# A nanobody against a DUF3253 domain-containing protein

The surface covered by this nanobody comprised one face of a helix and the neighbouring loops of its target, a DUF3253 domain-containing protein from Alphaproteobacteria. All structures and binding outcomes here were predictions, with no measurements behind them.

Target sequence: MTDPRAATLSLLAHRAPEATICPSEVARAISPDWRGAMPAVHFAIDGLVRDGLVRLSWKGQRLATRSGPYRIGHPDED

Starting nanobody: QVQLQESGGGLVQPGGSLRLSCAASGFTIDGYVLGWFRQAPGKEREFVAASNSVIGSTNYADSVKGRFTISTDNAKNTVYLQMNSLNSGDTAVYYCAAGLYFIRDVYRPESYKYWGQGTQVTVSS

Numbering is sequential along each chain rather than by an antibody scheme. Each round edited the incumbent, the best design up to that point, and edits were carried forward only where stated.

## CDR3 and the neighbouring CDR1

Round 1 combined T28->S and Y101->S. Binder T28 had grazed target R5 and D51, while Y101 lay against target L9, L12, A13, L53 and H74 and hydrogen-bonded to the L53 backbone. What the pair did to predicted binding was weaken it greatly. The complex could not be modelled reliably. Losing the ring over a hydrophobic patch was the likelier cause, though the edits were not separated.

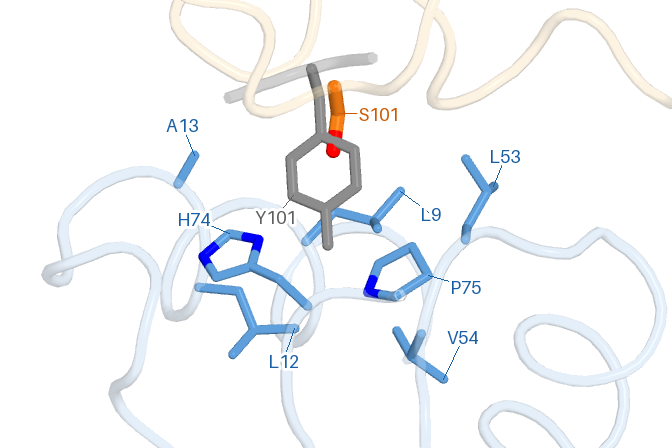
Y101->S, with the old side chain gray, the new one orange, and target residues including L9, L12 and L53 blue. Throughout, dashed lines are the polar contacts of just the one model drawn; a bond that most other predictions lack is treated as absent in the text.

Round 2 made L100->V, at a CDR3 leucine resting on target P75. Relative to the incumbent, this gave a much poorer predicted binder. No dependable placement emerged, perhaps because the shorter, beta-branched valine fitted the loop badly.

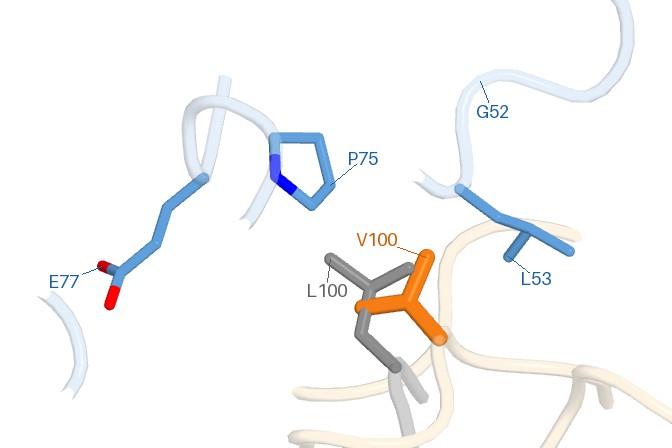
L100->V beside target L53, P75 and E77.

Round 3 paired Y32->F, where CDR1 met target L53, with Y101->R, over the target's leucines. The double mutant had sharply diminished predicted binding. Its position was uncertain. Burying a charge among leucines was plausibly costly, but the lost Y32 hydroxyl may also have mattered.

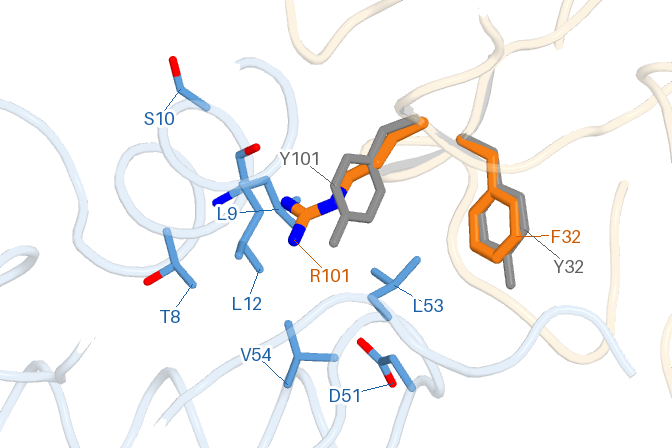
Y101->R and Y32->F laid onto the earlier design's pose, near target L9, L12 and L53.

Round 4 tried L100->S at the contact with target P75. After this edit, the expected affinity was far lower. The binder found no convincing orientation, and together with the valine result this suggested that leucine's bulk and shape supported CDR3.

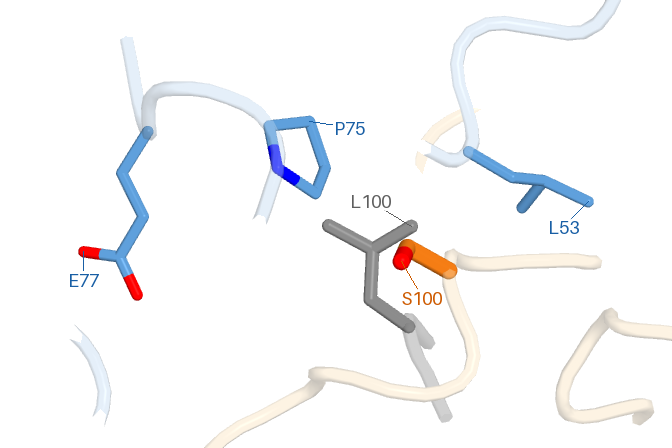
L100->S beside target L53, P75 and E77.

## CDR2 along the helix

Round 5 made I55->H, where isoleucine had brushed target A13 and H14. The edit weakened modelled binding. Histidine only skimmed A13. Binder Y101 traded its hydrogen bond to the target L53 backbone for one to H74, and binder Y32 gained one to the target D51 backbone. The more polar side chain may have shifted the binder's seating.

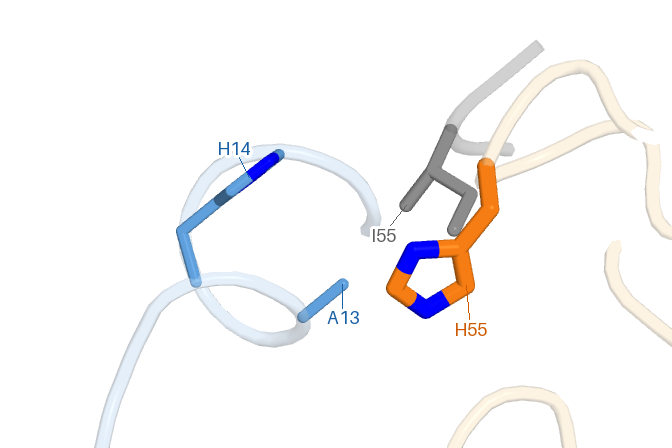
I55->H beside target A13 and H14.

Round 6 combined T28->N, on the fringe of target R5 and D51, with V54->I, at a binder valine lying against target L9. Relative to the incumbent, the pair made a better predicted binder, and both edits were kept. N28 remained peripheral, whereas I54 reached target S10 as well as L9. The extra carbon plausibly covered the helix better, although neither edit was tested alone.

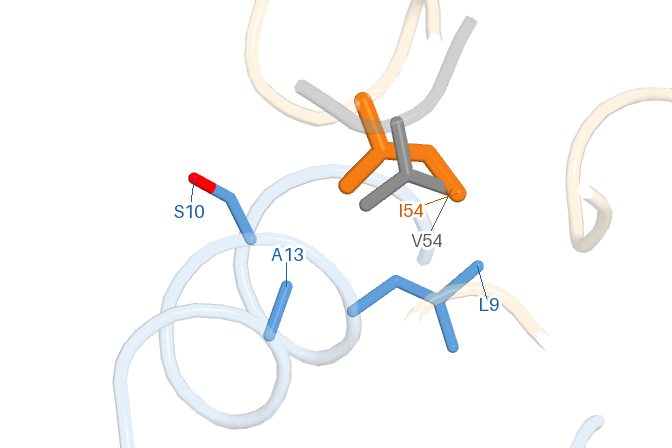
Binder V54->I beside target L9, S10 and A13.

## The outer and inner sides of CDR3

Round 7 made E110->S, at a position without lasting target contact. The mutant's predicted binding was roughly preserved, and the incumbent stayed. Serine did not engage the target either, which probably explained why removing the charge mattered little.

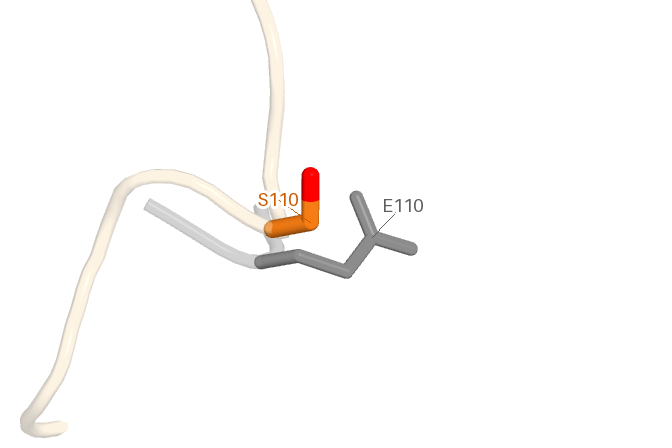
E110->S, with no target residue near enough to draw.

Round 8 tried Y101->M, replacing the ring that spanned target L9, L12, A13, L53 and H74. Afterwards, computed affinity was much lower. No trustworthy complex emerged. This lone edit suggested that a flexible hydrophobic chain could not stand in for tyrosine's flat ring and hydroxyl.

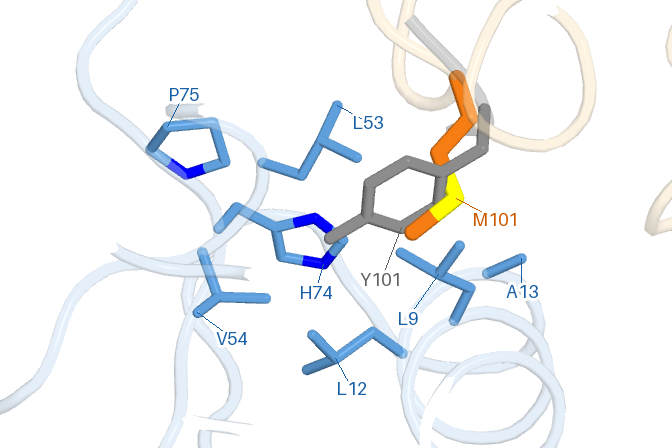
Y101->M among target L9, L12, A13, L53 and H74.

## CDR1 and the leucine patch

Round 9 made Y32->R at the contact with target L53. Its predicted effect was to weaken binding. Arginine retained that contact and hydrogen-bonded to the target D51 backbone. Binder D30 gained a backbone hydrogen bond to target R5, and binder L100 settled against target P75. However, binder I55 and F102 lost their packing against target H14 and E77 respectively, which may have outweighed the gains.

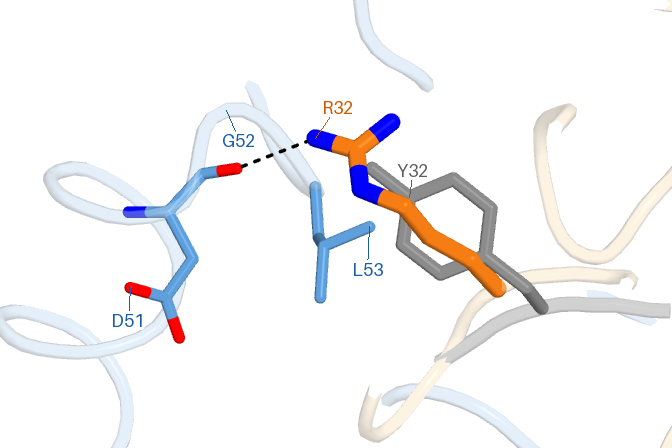
Y32->R beside target D51, G52 and L53.

Round 10 paired G31->Y with F102->S. The glycine had lightly met target L9 and L53, and the CDR3 phenylalanine had covered target H74, P75 and E77. The result was a poorer predicted binder than the incumbent. Y31 hydrogen-bonded to target D3 and leaned on R5, A6 and L9, while S102 scarcely reached target H74 and P75. Binder D30 lost its salt bridge to target R5. Binder Y101 gained contact with target P75 but switched its hydrogen bond from L53 to H74. The new contacts apparently did not repay those lost, and either edit could have been responsible.

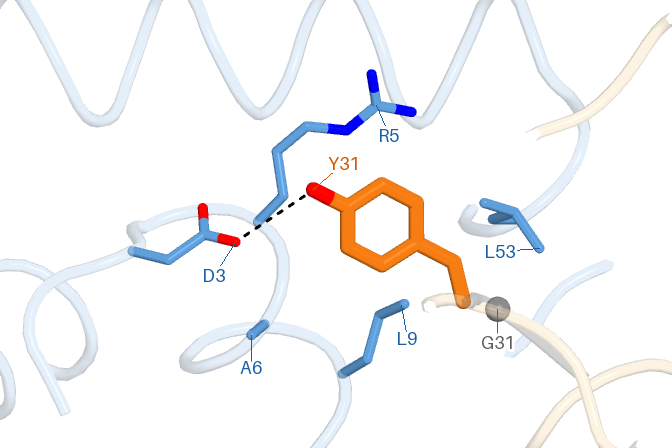
G31->Y beside target D3, R5, A6 and L9.

Round 11 made G31->P at the same glancing contact with target L9 and L53. This mutant showed diminished binding in the prediction. Proline pressed against L53, but the salt bridge from binder D30 to target R5 again disappeared. Glycine's small size or backbone freedom may have helped position D30.

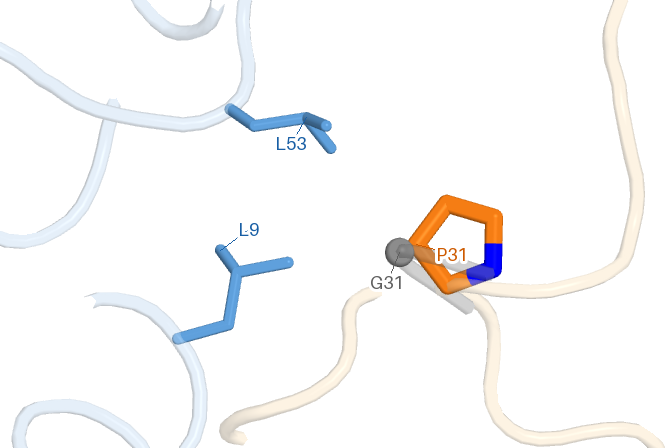
G31->P beside target L9 and L53.

Round 12 combined N28->D, loosely adjoining target R5 and D51, with Y101->F, at the tyrosine that covered the leucines and bonded to the target L53 backbone. After these edits, expected affinity was far lower. The binder could not be placed with confidence. Phenylalanine lacks the hydroxyl, so a lost hydrogen bond was a reasonable explanation, though the added charge could not be excluded.

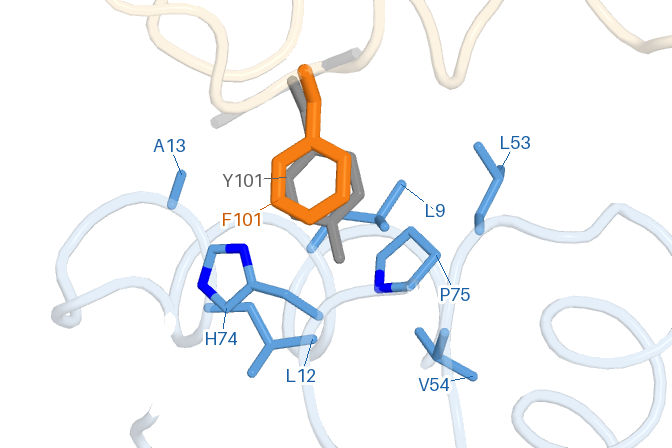
Y101->F among target L9, L12, L53 and H74.

Round 13 made D30->Y and Y32->Q, replacing the salt-bridge partner of target R5 and the ring against target L53. Together they severely weakened predicted binding. No reliable arrangement remained to inspect, and losing the charge pair, the aromatic contact or both could have explained it.

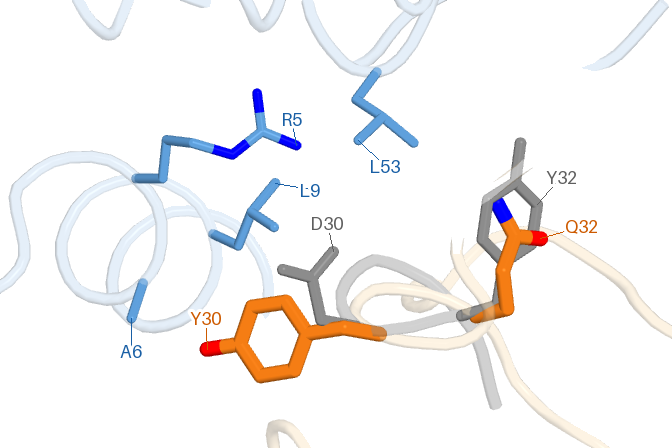
D30->Y and Y32->Q near target R5, L9 and L53.

Round 14 tried N28->S, where asparagine had only skirted target R5 and D51. Relative to the incumbent, this made a better predicted binder, and S28 was carried forward. Serine kept just a faint contact with R5, so the contacts did not explain the gain.

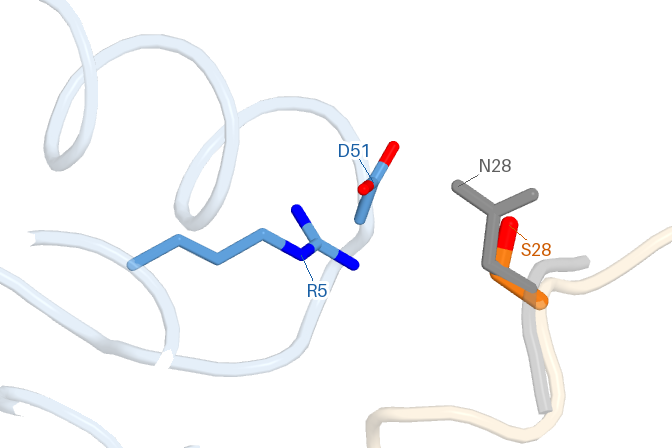
N28->S beside target R5 and D51.

## CDR3 and the target's C-terminal loop

Round 15 paired L100->I with F102->M. The leucine by then only grazed target L53, P75 and E77, while the phenylalanine lay across H74, P75 and E77. The mutant's computed binding was greatly diminished. Its placement was unresolved. Beta-branching at binder position 100 may have hurt, as suspected for valine, but methionine's share was unknown.

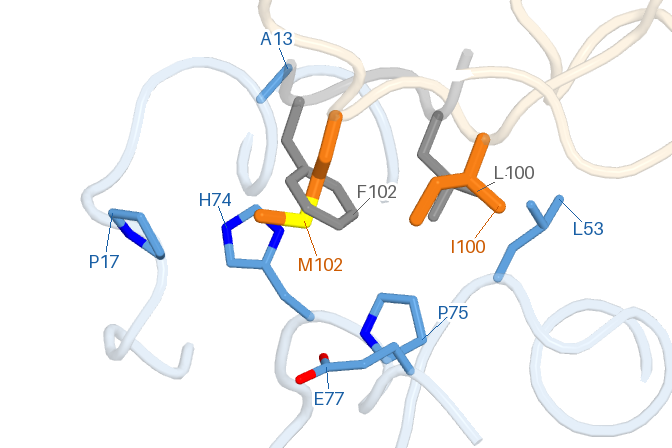
L100->I and F102->M near target L53, H74, P75 and E77.

Round 16 made F102->T, replacing that same ring over target H74, P75 and E77. After the edit, predicted affinity was higher, and this design became the incumbent. Threonine stayed against H74 and hydrogen-bonded to E77, while binder Y101 shifted its packing from target H74 to P75. A hydroxyl probably suited the glutamate better than a ring did, and threonine's methyl may have supplied packing that serine lacked in round 10.

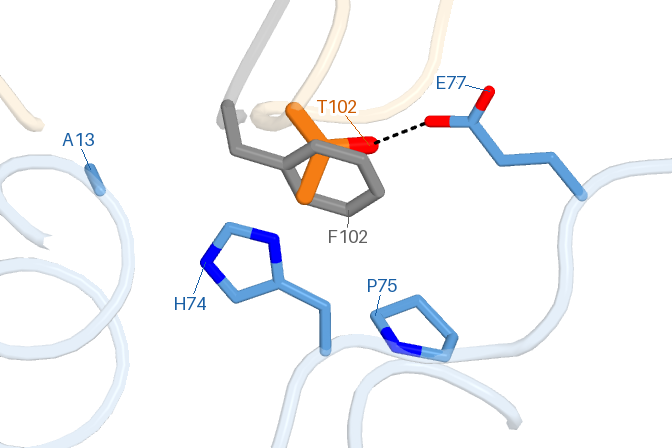
F102->T beside target H74, P75 and E77.

Round 17 combined L100->Y, at a marginal contact with target L53 and P75, with T102->F, at the partner of target H74 and E77. What the pair did to modelled binding was weaken it. Y100 rested against target L53 and P75, and F102 against H74 and P75, but the bond to E77 was gone and binder Y101 lost its packing with P75. Undoing round 16 may have sufficed, leaving tyrosine's own effect unclear.

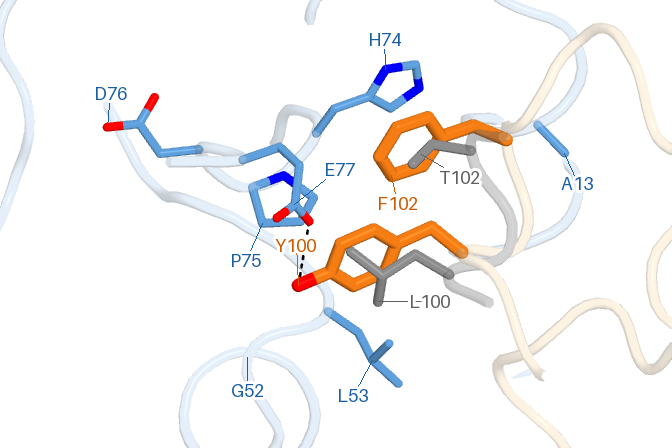
L100->Y and T102->F near target L53, H74, P75 and E77.

## The whole interface

The best design came from round 16 and differed from the start by T28->S, V54->I and F102->T. Its predicted binding was far better than the starting nanobody's, with moderate confidence in the modelled interface.

Final nanobody: QVQLQESGGGLVQPGGSLRLSCAASGFSIDGYVLGWFRQAPGKEREFVAASNSIIGSTNYADSVKGRFTISTDNAKNTVYLQMNSLNSGDTAVYYCAAGLYTIRDVYRPESYKYWGQGTQVTVSS

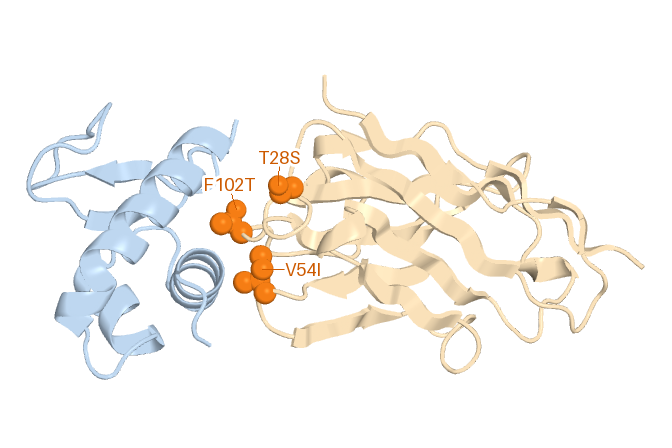
The final complex, with the target pale blue, the binder pale orange and the side chains changed from the start as orange spheres.

The predictions favored a binder centred on Y101, with its ring on the target's leucine patch and a hydrogen bond to the L53 backbone. Around it they favored an acidic D30 facing target R5, an aromatic Y32 on target L53, and a small, polar T102 beside target H74 and E77. Aliphatic I54 and I55 suited the target helix, although I54 was never tested alone. Serine was preferred to asparagine at binder position 28, while the charge at 110 seemed unimportant.

The predictions argued against replacing binder Y101, putting a small or beta-branched residue in place of L100, or enlarging G31 at the expense of the neighbouring salt bridge. Added contacts did not by themselves improve predicted binding, particularly when established ones were lost along the way.